# Reshaping a minibinder against prefoldin subunit 6

The starting design is a 67-residue minibinder that lays one of its β-strands alongside a strand of its target, probable prefoldin subunit 6 from Neoptera. All structures and binding effects here are computed, with nothing measured.

Target sequence: MEKEAAAMQKRLQSEVESYQSAQKDFQKLVQQRQILIGQLNENECVMDELNLLKADNKVYKLYGPVLVKDLEESRQNVGKRMEYIKKEVDRTNNNL

Starting binder sequence: SPKHSVTFSVPAGADVFIVFEERPDGTLGEPRILLLNATDPDRVVYRLRLDEDGEPRVREIDPADAQ

This is the structural model for those sequences.
């Protein structure tokens, strides 16, 4: 019947749209993951720099127009960001 | 010794770390700038200098004055 064919055609179009939406969502997650991995690599490089510092090095963190001398707080700051980014990367693994 | 300042430009909102190597005489050497989370296209210019106690101080300056 014509009504059955129209219903099937409408169903097929809905399934195509769902597939296209899921494909776009997947591509977005892949892009988000790449950004997070890049951020993690940057944080790892800075942490490696801070961990290689010797007793004759002084580290200051810039807070607006103010410098604060605190190597250990700087390491903790970078470490906390790395842990946050790792958790976000793990979330993208669960969604891929 | 003469007063010296260093001018540097960083992305707004970046985490900025300034690393000095301390010389054998206890003075601070050349600064090295490390940046994280540099996502903002706008830049902020700072002037860094050592105060009378040898401690680093910064202030934000107009980019036109960065010479």
């Amino acid at each position: 019947m014509e009504k059955e064919a129209a219903a099937m055609q409408k169903r097929l179009q809905s399934e195509v749209e769902s597939y296209q939406s899921a494909q776009k969502d997947f591509q977005k997650l892949v892009q988000q993951r790449q950004i997070l991995i890049g951020q993690l690599n940057e944080n790892e490089c800075v942490m490696d720099e801070l961990n290689l510092l010797k007793a004759d090095n002084k580290v200051y963190k810039l807070y607006g127009p103010v410098l604060v001398k605190d190597l250990e707080e700087s390491r903790q700051n970078v470490g906390k960001r790395m842990e946050y980014i790792k958790k976000e990367v793990d979330r993208t693994n669960n969604n891929l | 010794s003469p007063k010296h300042s260093v001018t540097f430009s960083v992305p707004a909102g970046a985490d900025v770390f300034i690393v000095f190597e301390e010389r054998p005489d206890g003075t601070l050497g050349e600064p090295r700038i490390l940046l994280l989370n540099a996502t903002d296209p706008d830049r902020v210019v700072y002037r860094l200098r050592l105060d009378e106690d040898g401690e680093p101080r910064v202030r934000e300056i107009d980019p036109a004055d960065a010479q």

Binder V16, I18, F20 and E22 form backbone hydrogen bonds with target L62, Y60, K58 and D56, respectively. To one side of this pairing, binder F17 and L36 rest against the target's helices. To the other, binder P56 and V58 cover target L67. Each step mutates the running best and is compared with it.

## The pairing strand and its surroundings

What happens with V19->I + E21->Q? The pair is predicted to improve binding and becomes the running best. On the binder's pairing strand, I19 keeps the valine's contact with target L53 while offering more hydrophobic surface. Binder E21 sat near another negative charge, target D56, whereas neutral Q21 hydrogen-bonds to it. Relief of that repulsion is a plausible reason, though the two mutations share the credit.

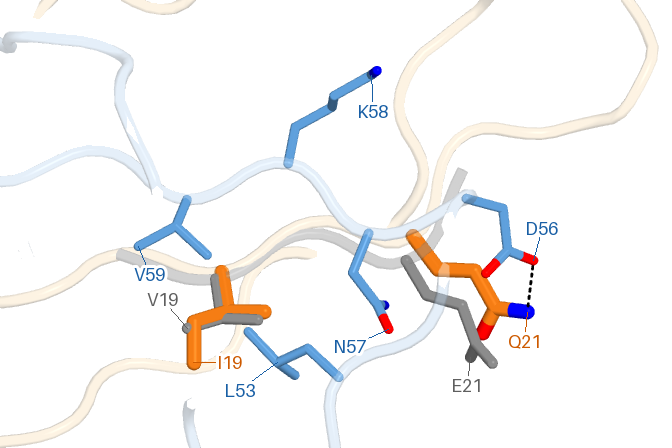
V19->I + E21->Q near target L53, D56 and V59, with old side chains in gray, new ones in orange and target residues in blue. In every panel, a dashed line is a polar contact in that particular model; the text goes by what most predictions agree on, which may be fewer bonds.

How does L34->R fare? It gives a better predicted binder and is kept. From the binder's third strand, the leucine leaned on target E49 with nothing to offer its charge. Arginine forms a salt bridge there, which probably accounts for the gain, and binder I19 now reaches E49 too.

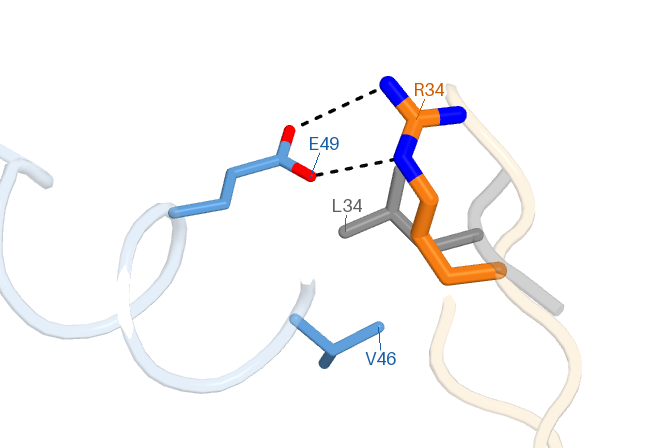
L34->R beside target V46 and E49.

Does E30->P make a difference? Predicted binding is about the same, so the running best stands. Neither glutamate nor proline in this binder loop makes lasting contact with the target.

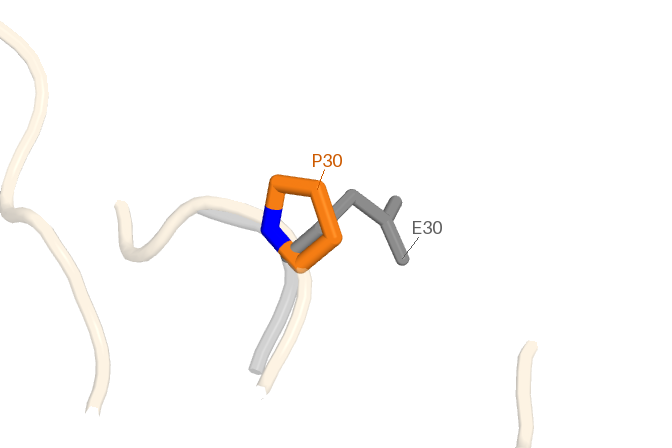
E30->P, with no target residue close enough to draw.

What about I18->L + V44->I? Together they are predicted to improve binding, and both carry forward. Like the isoleucine before it, binder L18 pairs with target Y60 and touches target L67, while position 44 on the fourth strand stays clear of the target. Nearby, binder Y46 gains a hydrogen bond to the backbone of target G64, and binder V58 loses touch with target L62. A subtle repacking may be responsible, but the contacts single out neither mutation.

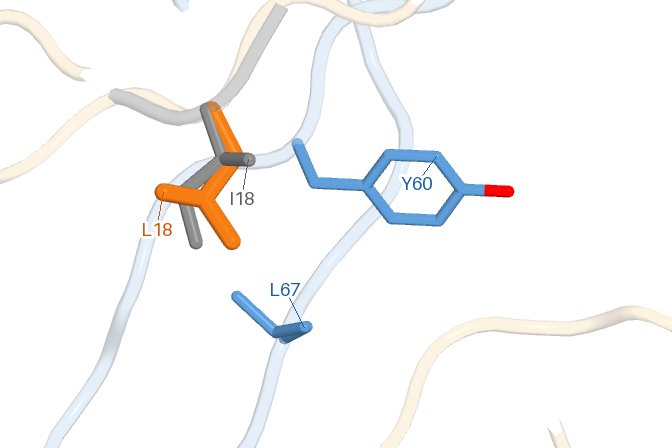
I18->L beside target Y60 and L67.

Where does A38->S leave the design? Predicted binding hardly moves, and the mutation is dropped. Serine adds a hydroxyl to this binder loop but, like alanine, finds no steady partner on the target.

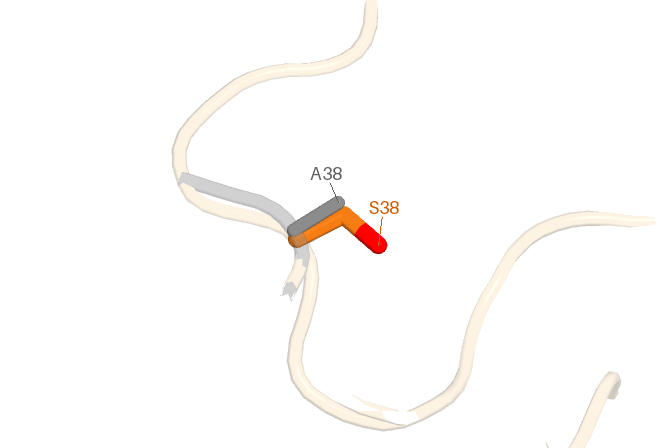
A38->S, with no target residue within drawing range.

## The helical face and an outer loop

What comes of V16->I + L36->F? The result is a poorer predicted binder and is set aside. Binder I16 keeps the backbone bond and side-chain contact with target L62. On the third strand, F36 meets the same target residues as leucine did: E42, N43, V46 and V78. Binder R34 loses target V46, while binder F17 gains it. The ring may disturb the local fit, but the contacts give no clear explanation.

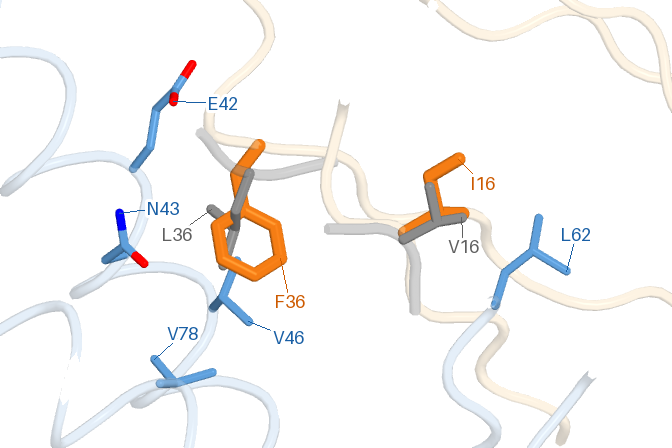
V16->I + L36->F among target E42, N43, V46, L62 and V78.

How does the design respond to F17->I + P56->G? The combination is predicted to impair binding and is not kept. Binder F17 stretched from target K61 to S74 and V78 on a helix. The shorter isoleucine touches target K61 and L50 but gives up S74 and V78. On the fifth strand, glycine removes the proline ring that lay against target Y60 and L67, and only grazes L67. Lost packing at either site could outweigh the new contacts that form nearby.

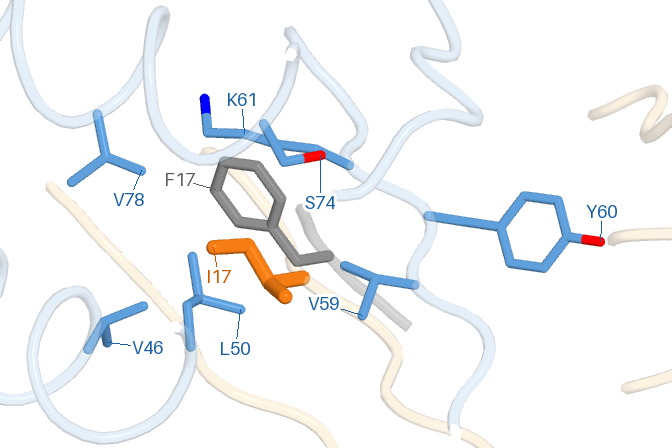
F17->I amid target L50, K61, S74 and V78.

And I19->V + L36->F? This is a far poorer predicted binder, so the running best stays. Binder I19 sat against target E49 and L53, whereas valine only brushes target L53, K58 and V59. Binder F36 holds target E42 and V46 but loses N43 and V78, and binder R34 again parts from V46. Both designs with F36 fall back, which casts suspicion on the ring, although it is never tested alone.

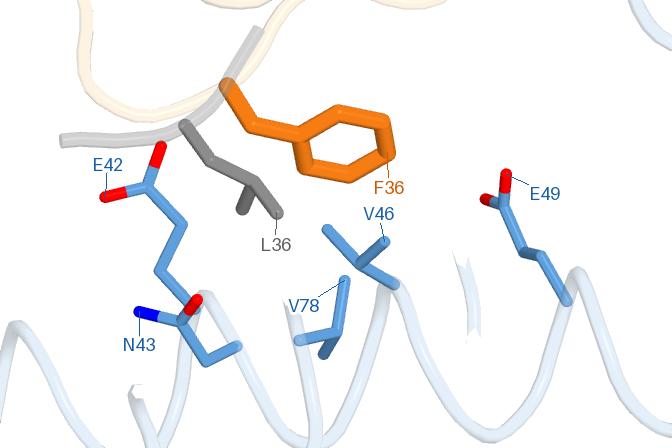
L36->F near target E42, N43, V46 and V78.

Does H4->N change anything? Predicted binding stays roughly level, and histidine is retained. This loop position near the binder's N-terminus has no persistent target contact with either side chain.

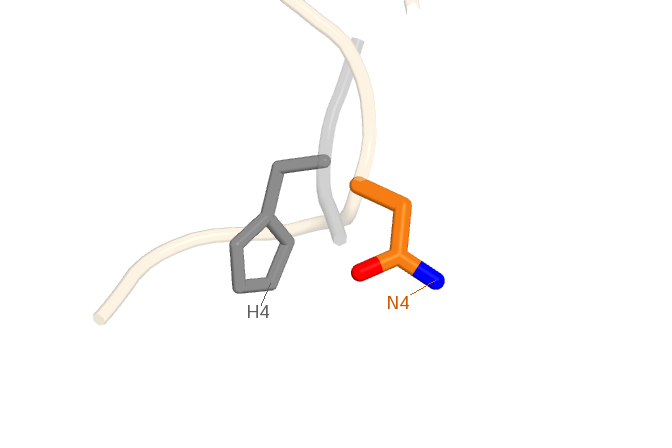
H4->N, with no target residue near enough to show.

## Around target Y60 and L67

What is the effect of F20->M + V58->T? The pair is predicted to impair binding and is discarded. Binder M20 still pairs with target K58 and touches target Y60, but it lacks the aromatic ring, and the backbone bond to target N57 disappears. Binder V58 lay against target P65 and L67. Threonine touches target L62 and L67 and hydrogen-bonds to the P65 backbone. That bond may not repay placing a polar group on a hydrophobic patch, or the cost may lie with methionine.

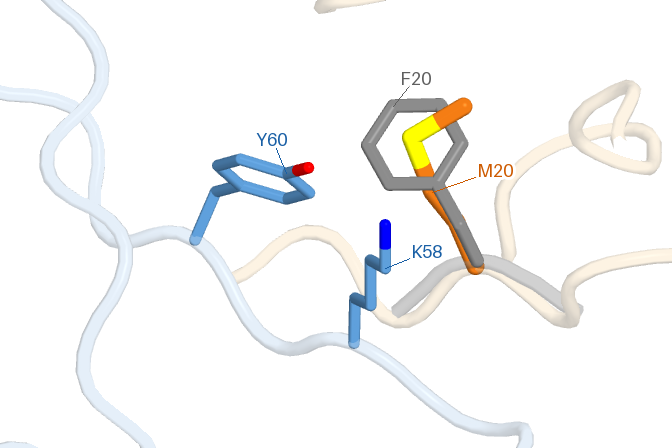
F20->M next to target K58 and Y60.

How do F20->W + R57->I work out? Predicted binding is much weaker, and neither is adopted. Tryptophan keeps the links to target K58 and Y60 but loses the backbone bond to target N57. Binder position 57 only skims target L67, as arginine or as isoleucine. The larger ring might fit poorly at position 20, though removing an exposed charge could also matter.

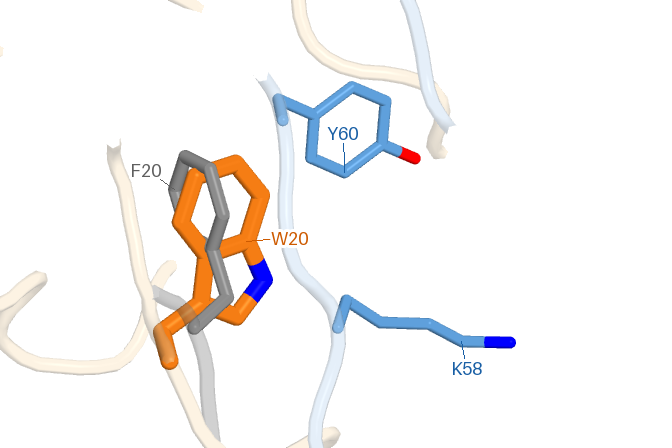
F20->W, from the design with R57->I, beside target K58 and Y60.

What about F20->W + P56->S? These too are predicted to impair binding severely, leaving the running best unchanged. Here binder W20 keeps all of phenylalanine's partners, including target N57, so losing that bond cannot be the whole explanation for tryptophan's showing. Binder S56 gives up target Y60 and scarcely reaches L67. Binder Q21 also loses its hydrogen bond to target D56, and binder E22 its salt bridge with target K58. The polar end of the pairing seems to loosen, though either mutation could be the cause.

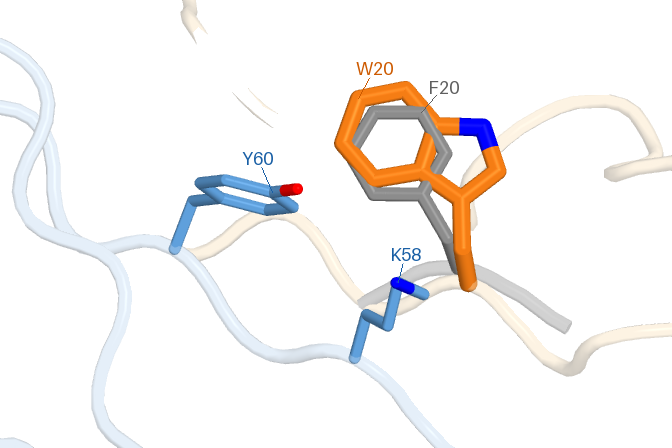
F20->W, from the design with P56->S, beside target K58 and Y60.

## The strand pairing and its flanks

What do L35->V + Y46->R bring? They yield a better predicted binder, which becomes the running best. Binder position 35, on the third strand, has no steady target contact before or after. On the fourth strand, R46 does what tyrosine did, touching target L62 and hydrogen-bonding to the G64 backbone. Binder V58 loses target P65. The contacts do not explain the gain.

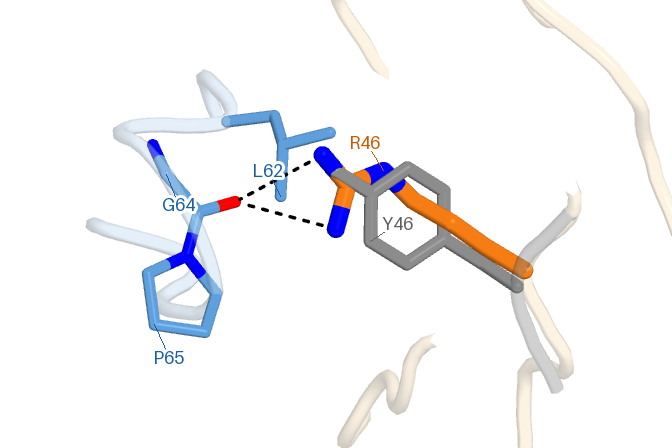
Y46->R near target L62, G64 and P65.

What does F17->L do? It is predicted to impair binding, so phenylalanine stays. Leucine keeps target K61 but no longer reaches S74 or V78, and binder D15 loses its salt bridge with K61. This lone mutation echoes the earlier isoleucine, suggesting that the ring spans a gap between the target's strand and helix that these smaller side chains cannot.

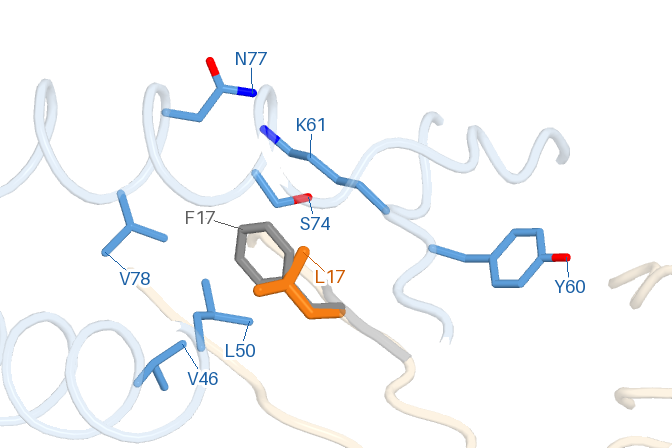
F17->L among target K61, S74 and V78.

How does V16->A + L28->Q turn out? It makes a much poorer predicted binder and goes no further. Binder A16 still pairs with and touches target L62, using a smaller side chain. In a binder loop, L28 lightly brushed target K58 and Y60, while glutamine makes no steady contact. Hydrogen bonds also vanish from binder F20 to target N57, and from binder Q21 and E22 to target D56. Alanine's weaker preference for strands, or the missing leucine, may let the pairing fray.

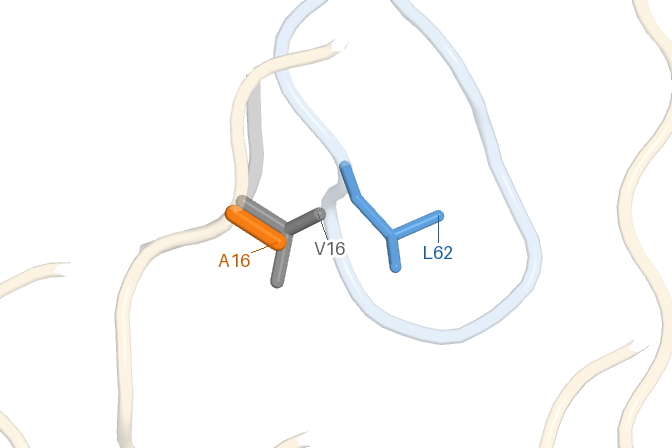
V16->A beside target L62.

What follows from N37->Q + E55->W? Predicted binding drops sharply, and the pair is left behind. The binder's loop residue N37 hydrogen-bonded to target N43, but the longer glutamine keeps only the contact with target R81. On the fifth strand, binder E55 hydrogen-bonded to target Y60, which tryptophan hardly touches. Each mutation removes a well-placed polar partner, so either or both may be responsible.

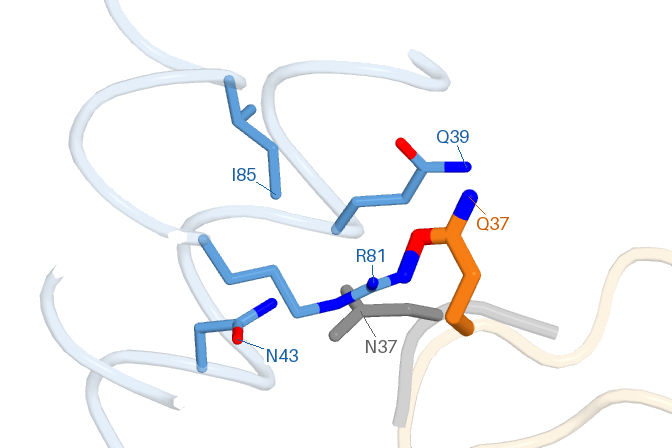
N37->Q near target N43 and R81.

Does R46->T shift the result? Predicted binding is essentially unchanged, and arginine remains. Threonine gives up the contacts with target L62 and G64, while binder V58 picks up target L62 and P65. Either V58 compensates or those contacts matter little, so the earlier gain from L35->V + Y46->R does not appear to require arginine.

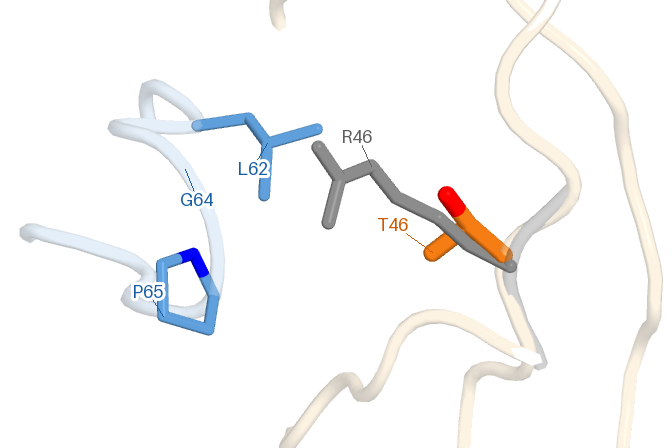
R46->T near target L62, G64 and P65.

## What this target wants from a binder

The best design overall carries I18->L + V19->I + E21->Q + L34->R + L35->V + V44->I + Y46->R. It is a far better predicted binder than the start, and its interface is modelled with confidence.

Final binder sequence: SPKHSVTFSVPAGADVFLIFQERPDGTLGEPRIRVLNATDPDRIVRRLRLDEDGEPRVREIDPADAQ

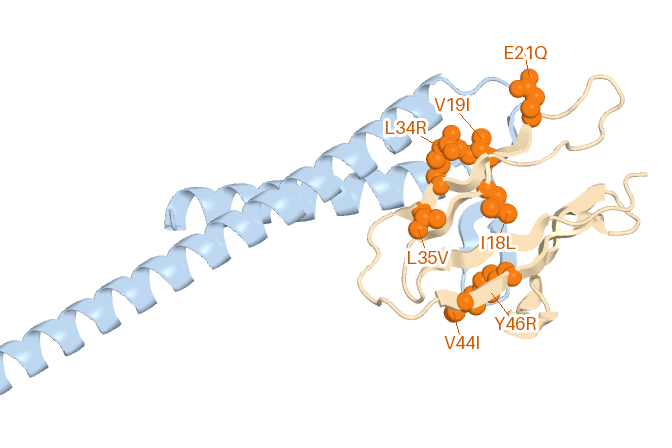
The final complex, with the target in pale blue, the binder in pale orange and side chains that differ from the start as orange spheres.

The predictions favor an intact backbone pairing between binder residues 16 to 22 and the target stretch from D56 to L62, dressed with hydrophobic side chains of matching size. Binder F17 has the most direct support, reaching target S74 and V78. Evidence from paired mutations favors binder V16 against target L62, I19 against L53, F20 against Y60, and L36 against the helical face. Binder L18, P56 and V58 cover target L67.

Around that core, the predictions favor complementary polar groups: arginine at binder 34 for target E49, neutral glutamine at 21 for target D56, and hydrogen bonds from binder N37 and E55 to target N43 and Y60. Salt bridges from binder D15, E22 and R32 to target K61, K58 and E49 persist from the start, though those residues are never mutated.

The computed results argue against an aliphatic replacement for binder F17. More tentatively, they discourage an acid at 21, methionine or tryptophan at 20, phenylalanine at 36, and glycine or serine at 56. Binder loop positions 4, 30 and 38 tolerate the substitutions tried, and position 46 accepts threonine about as readily as arginine.